# Antibody Fv design against an ATP synthase delta/epsilon domain protein

The target is the ATP synthase F1 complex delta/epsilon subunit N-terminal domain-containing protein from Candidatus Kaiserbacteria bacterium.

Target sequence: MRCVISSPTNTDTYATLRSVILPTVRGTEQVLSGHAEYITRIDSGDVRLEAEDGTVEAVPVHNAICWVSAGEVRIIL

Starting Fv, numbered sequentially along each chain: VH: EVQLVQSGAEVKKPGSSVKVSCKASGYGSDLALLHWVRQAPGQSLEWIGYIDPDEGEADYNQKFKNRATLTVDNPTNTAYMELSSLRSEDTAFYYCVNRNVVKYYWGQGTLVTVSS VL: DIQLTQSPSTLSASVGDRVTITCRASESINYYNAYRLTWFQQKPGKAPKLLMYAISKLASGVPSRFSGSGSGTEFTLTISSLQPDDFATYYCQQRWNDKWSFGQGTKVEVK

A model of the two together, with the target as the first chain:
Amino acid sequence: MRCVISSPTNTDTYATLRSVILPTVRGTEQVLSGHAEYITRIDSGDVRLEAEDGTVEAVPVHNAICWVSAGEVRIIL
Amino acid sequence: EVQLVQSGAEVKKPGSSVKVSCKASGYGSDLALLHWVRQAPGQSLEWIGYIDPDEGEADYNQKFKNRATLTVDNPTNTAYMELSSLRSEDTAFYYCVNRNVVKYYWGQGTLVTVSS
Amino acid sequence: DIQLTQSPSTLSASVGDRVTITCRASESINYYNAYRLTWFQQKPGKAPKLLMYAISKLASGVPSRFSGSGSGTEFTLTISSLQPDDFATYYCQQRWNDKWSFGQGTKVEVK
């Protein structure tokens, strides 16, 4: 699974992810491979990226739109 | 765990080209961007570029844009870095590198020696 | 592209010394890109080892004598009390649009 974090000036790509945990406005949501398509919003919080080797990184985001589709999470800042 | 295995050392003449291979294993259905970095003996690290193996799309350090070509052969999970118009200052270890979150997976390195 | 310049290029120090290495970026690094500022440690004949990420976060197994700080265009790596294992070359790295740049390195050597 991939996660792409984009702003008007920058893009960062994460691949070989086991899960992405989103601090959405509706609450904390976990995205796994094969997750259904949806769109949500993050006011503020850490996106947690878990690699297949168990490594976890927390990426702070603010005022973002998240799109989950076809095994990819796009986070637009 | 990602494993990156590179082709063996090469000795080249000035003006020729070199093509280094990097075979990736340990991925599921998706692949990370594959970066290429070089280091001349006793010198600093130098980023060459990356390729997205899913789309075959590459981007380069401007220093190498006219001489470096990054490609991928998806059926064999093998990436290639070709450097043309070789000069003596191109003598270096060439690494393929995957970054997965905060972990960096380095190939074993390929020594390319350019001598007349 | 963002250029990174390290200073000093070489630093002579003794065990127990406080060591500070500076990495200067050619452009201001905005808040959302700050976590992409990374430090590597490299010893001769070895691949670079991740030392710090996100300016100030220690990689797994890195001793607490290492610390990082900075914002905007200037970032520092500090070793509070230099140990024999710390004689190495240190590189800063920046990621921008998935493009990488490295500082030219700072060699920390025995005085």

All structures and binding effects here come from computer modelling rather than measurement.

## CDR-H1, CDR-L1 and CDR-L2

Trial 1. What does VH A32→G do in CDR-H1?

Result: It is expected to enhance affinity greatly and is carried forward. The alanine only grazes target A15 and T16, and the glycine only grazes target R2 and A15. The important changes seem to lie nearby: VH G28 gains a backbone hydrogen bond to target E52, and VH D30 gains a salt bridge with target R2, though it loses a bond to the target M1 backbone. Glycine's freer backbone may let the loop settle differently.

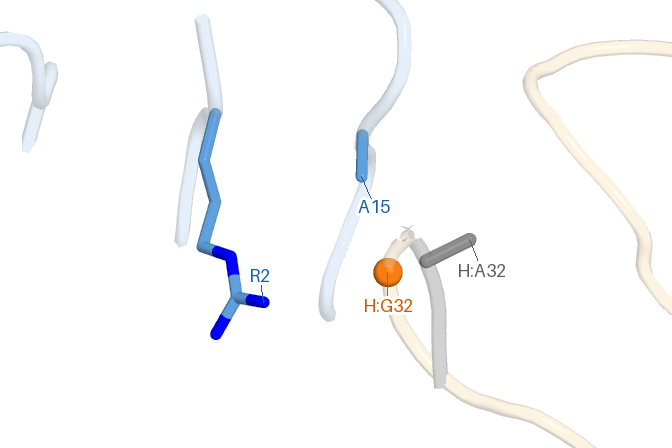
VH A32→G near target R2 and A15, with the old side chain gray, the new one orange and target residues blue. Only one of the repeated predictions is pictured each time, with dashes for its possible hydrogen bonds; the discussion ignores those that don't recur across predictions.

Trial 2. How does VH G32→A + VL A34→I compare with the best design so far?

Result: The predicted effect is negative, and the pair is dropped. VL I34, in CDR-L1, reaches target V59, which the alanine did not. However, with VH A32 restored, the G28 bond and D30 salt bridge just gained both vanish. Trial 1 points to this reversion as the likely cause.

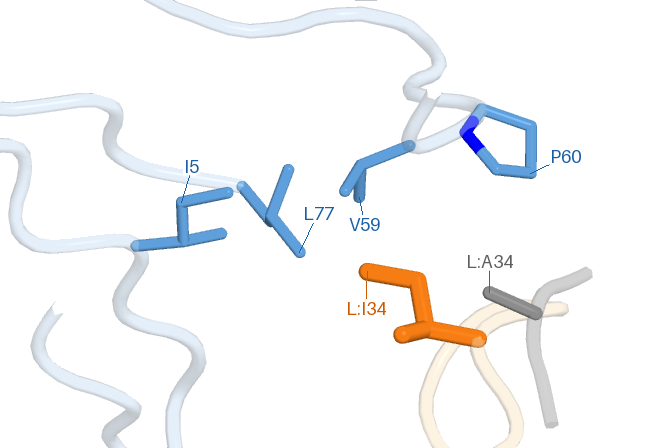
VL A34→I with target I5, V59, P60 and L77.

Trial 3. What follows from VL I55→A in CDR-L2?

Result: It is predicted to be neutral and is not kept here. Neither side chain makes lasting contact with the target, consistent with a position outside the interface.

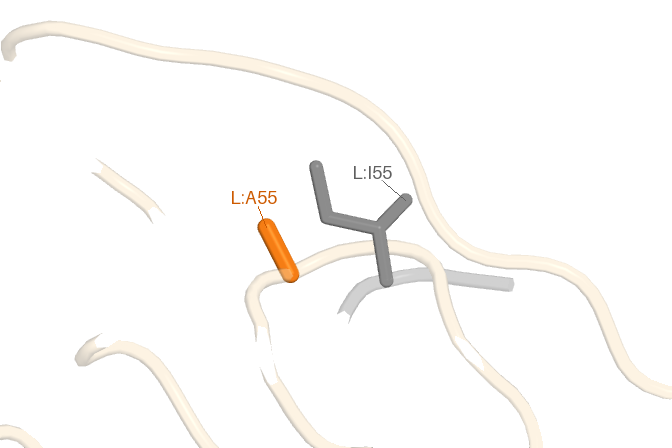
VL I55→A, with no target residue near enough to show.

## CDR-H3 and neighbouring CDR-H1

Trial 4. What happens with VH V101→G in CDR-H3?

Result: The modelled interface deteriorates sharply, so valine stays. Its branched side chain rests against target A51 and E57, whereas glycine only skims target A15 and E57. Adjacent VH N100 also loses its contacts with target A51 and D53. The valine probably both fills space and steadies the loop.

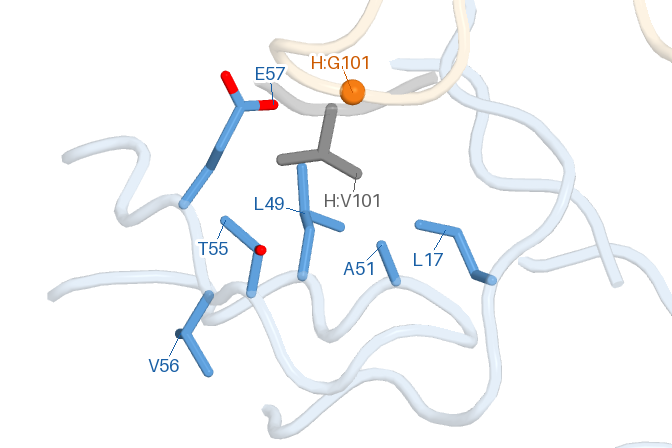
VH V101→G with target L17, L49, A51, T55, V56 and E57.

Trial 5. How does VH G32→N + VH Y105→W fare?

Result: It comes out far behind in the prediction and is discarded. VH N32 bonds to the target T13 backbone and contacts target A15, but the VH G28 bond and VH D30 salt bridge disappear, as they did with alanine. In CDR-H3, tryptophan lacks the hydroxyl of VH Y105 and loses the hydrogen bond to target D53. Either mutation could be responsible.

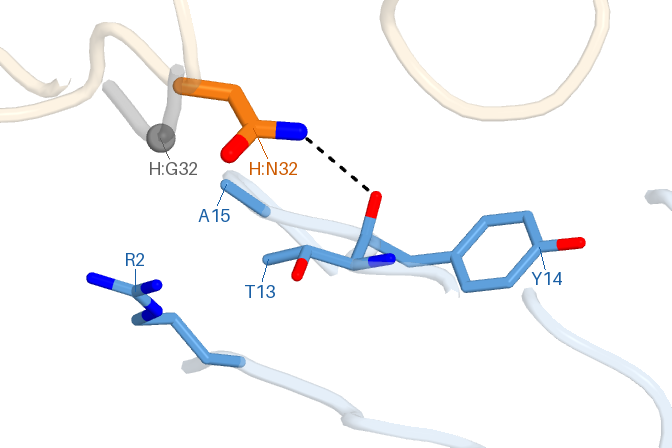
VH G32→N with target R2, T13, Y14 and A15.

Trial 6. What is the effect of VH R99→W in CDR-H3?

Result: It is expected to reduce affinity, and arginine is retained. The arginine only brushes target T13 and Y14, while tryptophan lies against Y14. VH N100, however, loses its contacts with target A51 and D53. The rigid ring may displace the loop, and it removes a positive charge facing an acidic surface.

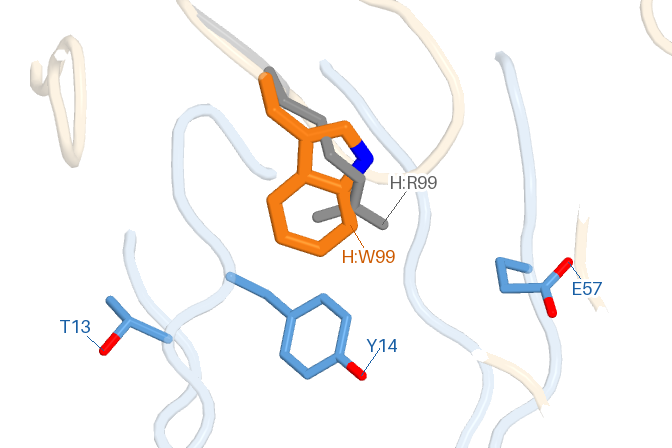
VH R99→W with target T13, Y14 and E57.

Trial 7. What about VH N100→F, next along the loop?

Result: The prediction is essentially unchanged, so asparagine stays. It contacts target A51 and hydrogen-bonds to target D53. Phenylalanine gives up that bond but covers target T16, A51 and D53, while VH D30 loses its backbone bonds to T16. Added surface contact may roughly offset the lost polar interactions.

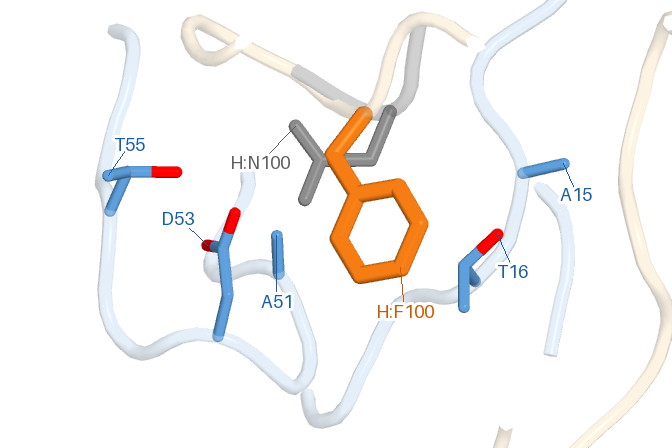
VH N100→F with target A15, T16, A51, D53 and T55.

## The VL loops and CDR-H1

Trial 8. What does VL Y31→F + VL I55→A bring?

Result: The modelled interface improves, and both mutations join the best design so far. In CDR-L1, VL Y31 only grazes target N10, whereas phenylalanine settles against target L77. VL R95 also gains a salt bridge with target D12. VL A55 still contacts nothing on the target and was neutral alone, so F31 is the likelier source of the gain. Without a hydroxyl, the ring may better suit the nonpolar leucine.

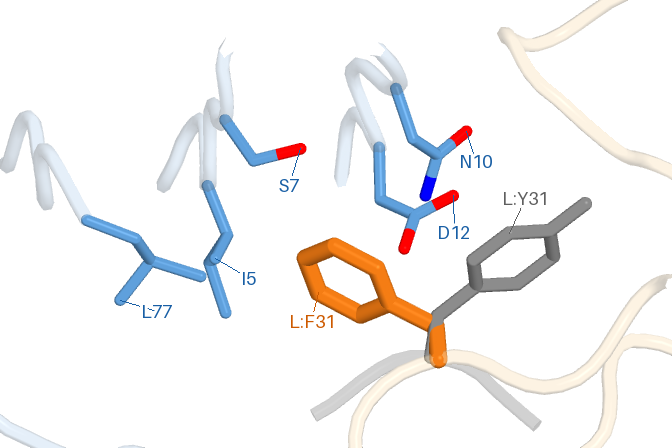
VL Y31→F with target I5, S7, N10, D12 and L77.

Trial 9. How does the design respond to VH Y27→N + VL W96→E?

Result: The pair is predicted to be strongly deleterious and is dropped. In CDR-L3, VL W96 bonds to the target T9 backbone and lies against target N10. Glutamate offers only a hydrogen bond to N10 and brings negative charge to an acidic target. VH position 27 touches the target lightly with either residue, but neighbouring VH G28 and S29 lose their bonds to target E52 and M1. The two mutations' effects cannot be separated.

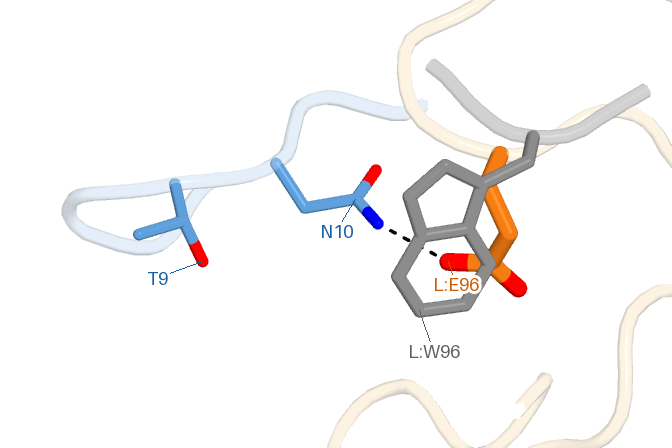
VL W96→E with target T9 and N10.

Trial 10. What does VL A59→Q do in CDR-L2?

Result: It comes out about level in the prediction and is not adopted. Neither residue engages the target, so glutamine's amide has no evident partner there.

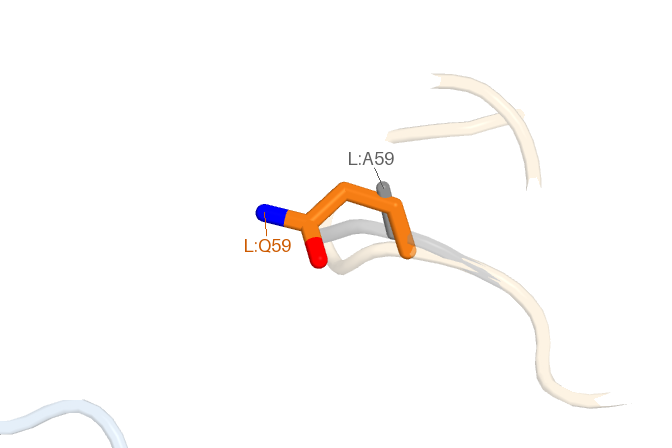
VL A59→Q, with no target residue near enough to show.

## CDR-H2 and CDR-H1

Trial 11. What comes of VH P53→S in CDR-H2?

Result: The predicted effect is positive, and serine is carried forward. The contacts do not explain why: neither residue holds the target, and several interactions are lost, including the salt bridge from VH D54 to target R2. Removing proline's backbone restraint might let the loop relax, but this is conjecture.

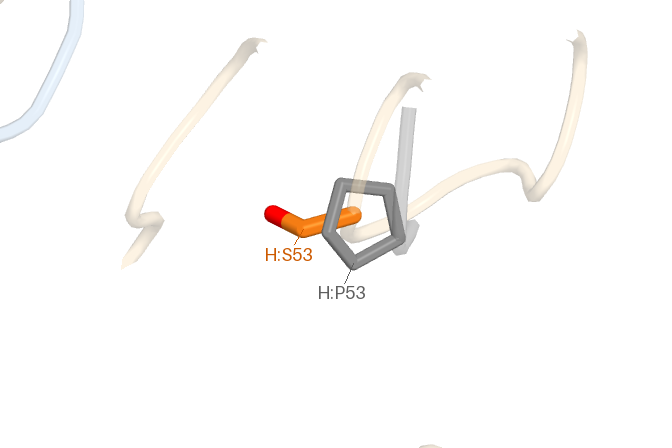
VH P53→S, with no target residue near enough to show.

Trial 12. What happens with VH D30→M in CDR-H1?

Result: This is expected to reduce affinity greatly, so aspartate remains. VH D30 contacts target M1, forms a salt bridge with target R2 and makes backbone hydrogen bonds with target T16. Uncharged methionine cannot form the bridge and keeps only a faint touch on T16. VH G28 and S29 lose their bonds too, suggesting that the aspartate anchors the loop.

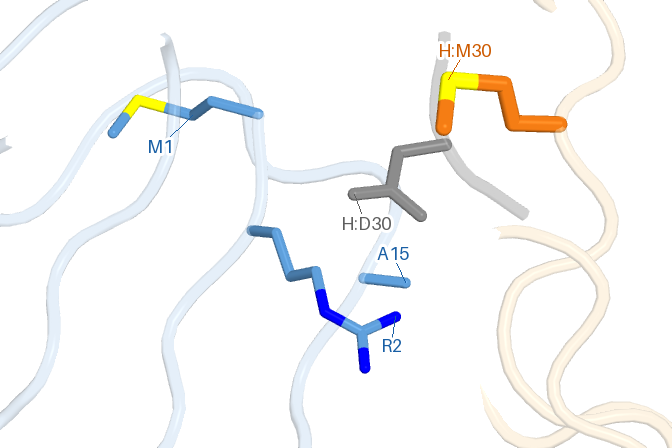
VH D30→M with target M1, R2 and A15.

## CDR-L3 and the VH loops

Trial 13. How does VH V102→L + VL D98→N compare?

Result: The pair is predicted to be neutral and is not kept. In CDR-H3, leucine retains the valine's contact with target T55 and adds target E57. In CDR-L3, asparagine preserves the hydrogen bonds to target T11 and T13 while removing a negative charge beside target D12. VH S29 meanwhile loses its bonds to target M1 and E52, so gains and losses may cancel.

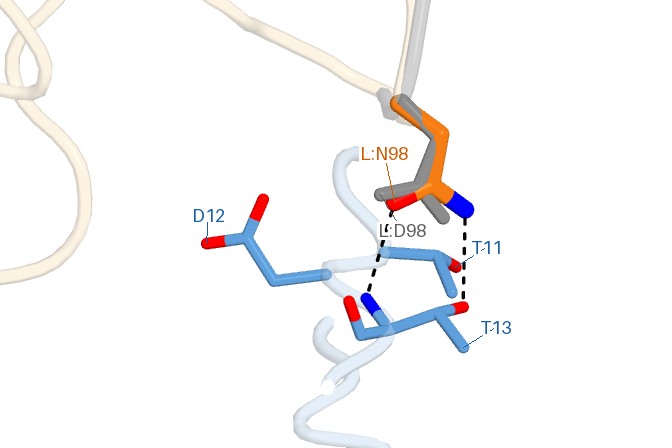
VL D98→N with target T11, D12 and T13.

Trial 14. What is the effect of VL R95→H in CDR-L3?

Result: The modelled interface holds roughly steady, and arginine stays. Its salt bridge with target D12 gives way to a glancing histidine contact. VL R36 also pairs with D12, which may make this second bridge dispensable.

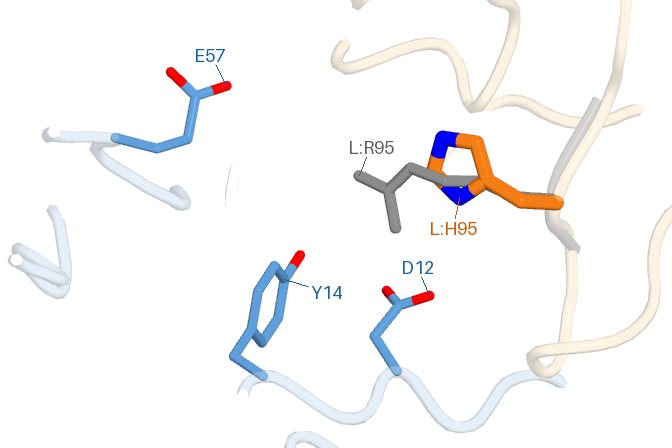
VL R95→H with target D12, Y14 and E57.

Trial 15. What does VH L33→I do in CDR-H1?

Result: It falls far behind in the prediction and is discarded. Both isomers lie against target T13, but with isoleucine, VH G28 and S29 lose their bonds to target E52 and M1. Branching closer to the backbone may shift the loop, even though the side chain's size is unchanged.

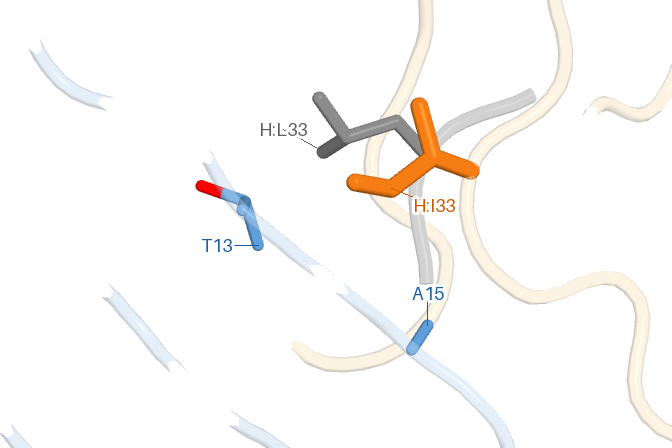
VH L33→I with target T13 and A15.

## What the predictions favor

The best design overall comes from trial 11 and carries VH A32→G + VH P53→S + VL Y31→F + VL I55→A. It has a confidently modelled interface and is expected to bind much more strongly than the start.

Final Fv: VH: EVQLVQSGAEVKKPGSSVKVSCKASGYGSDLGLLHWVRQAPGQSLEWIGYIDSDEGEADYNQKFKNRATLTVDNPTNTAYMELSSLRSEDTAFYYCVNRNVVKYYWGQGTLVTVSS VL: DIQLTQSPSTLSASVGDRVTITCRASESINFYNAYRLTWFQQKPGKAPKLLMYAASKLASGVPSRFSGSGSGTEFTLTISSLQPDDFATYYCQQRWNDKWSFGQGTKVEVK

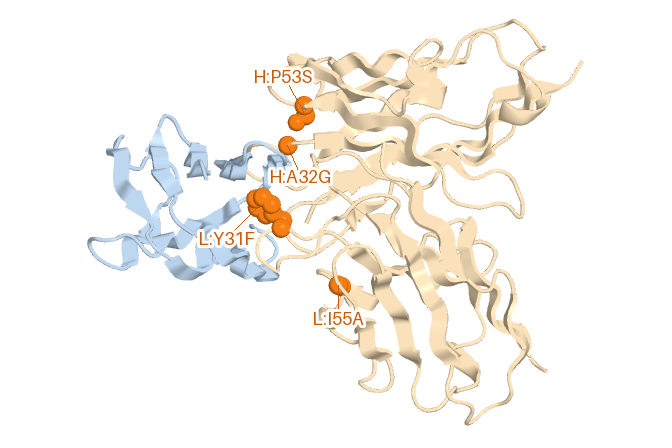
The final complex, with the target pale blue, the binder pale orange and side chains that differ from the start as orange spheres.

The predictions favor a precisely shaped CDR-H1 against target M1, R2, T16 and E52. That means a negative charge at VH 30 to pair with R2, glycine at VH 32, and leucine rather than isoleucine at VH 33. Serine is preferred to proline at VH 53, for unclear reasons.

In CDR-H3, they favor valine's nonpolar bulk at VH 101 against target A51 and E57, and arginine over tryptophan at VH 99. VH 100 accepts asparagine or phenylalanine. On VL, phenylalanine at 31 appears to suit target L77, while CDR-L3 hydrogen-bonds along target T9 to T13. VL W96 and VH Y105 are sensible to retain, although each was replaced only alongside another mutation. VL 55, 59 and 95 tolerate the substitutions tried.

The main thing to avoid is a new local contact that costs the surrounding loop its hold. Most designs that fall behind in the prediction lose the backbone bond from VH G28 to target E52, and the others loosen VH N100 from target A51 and D53.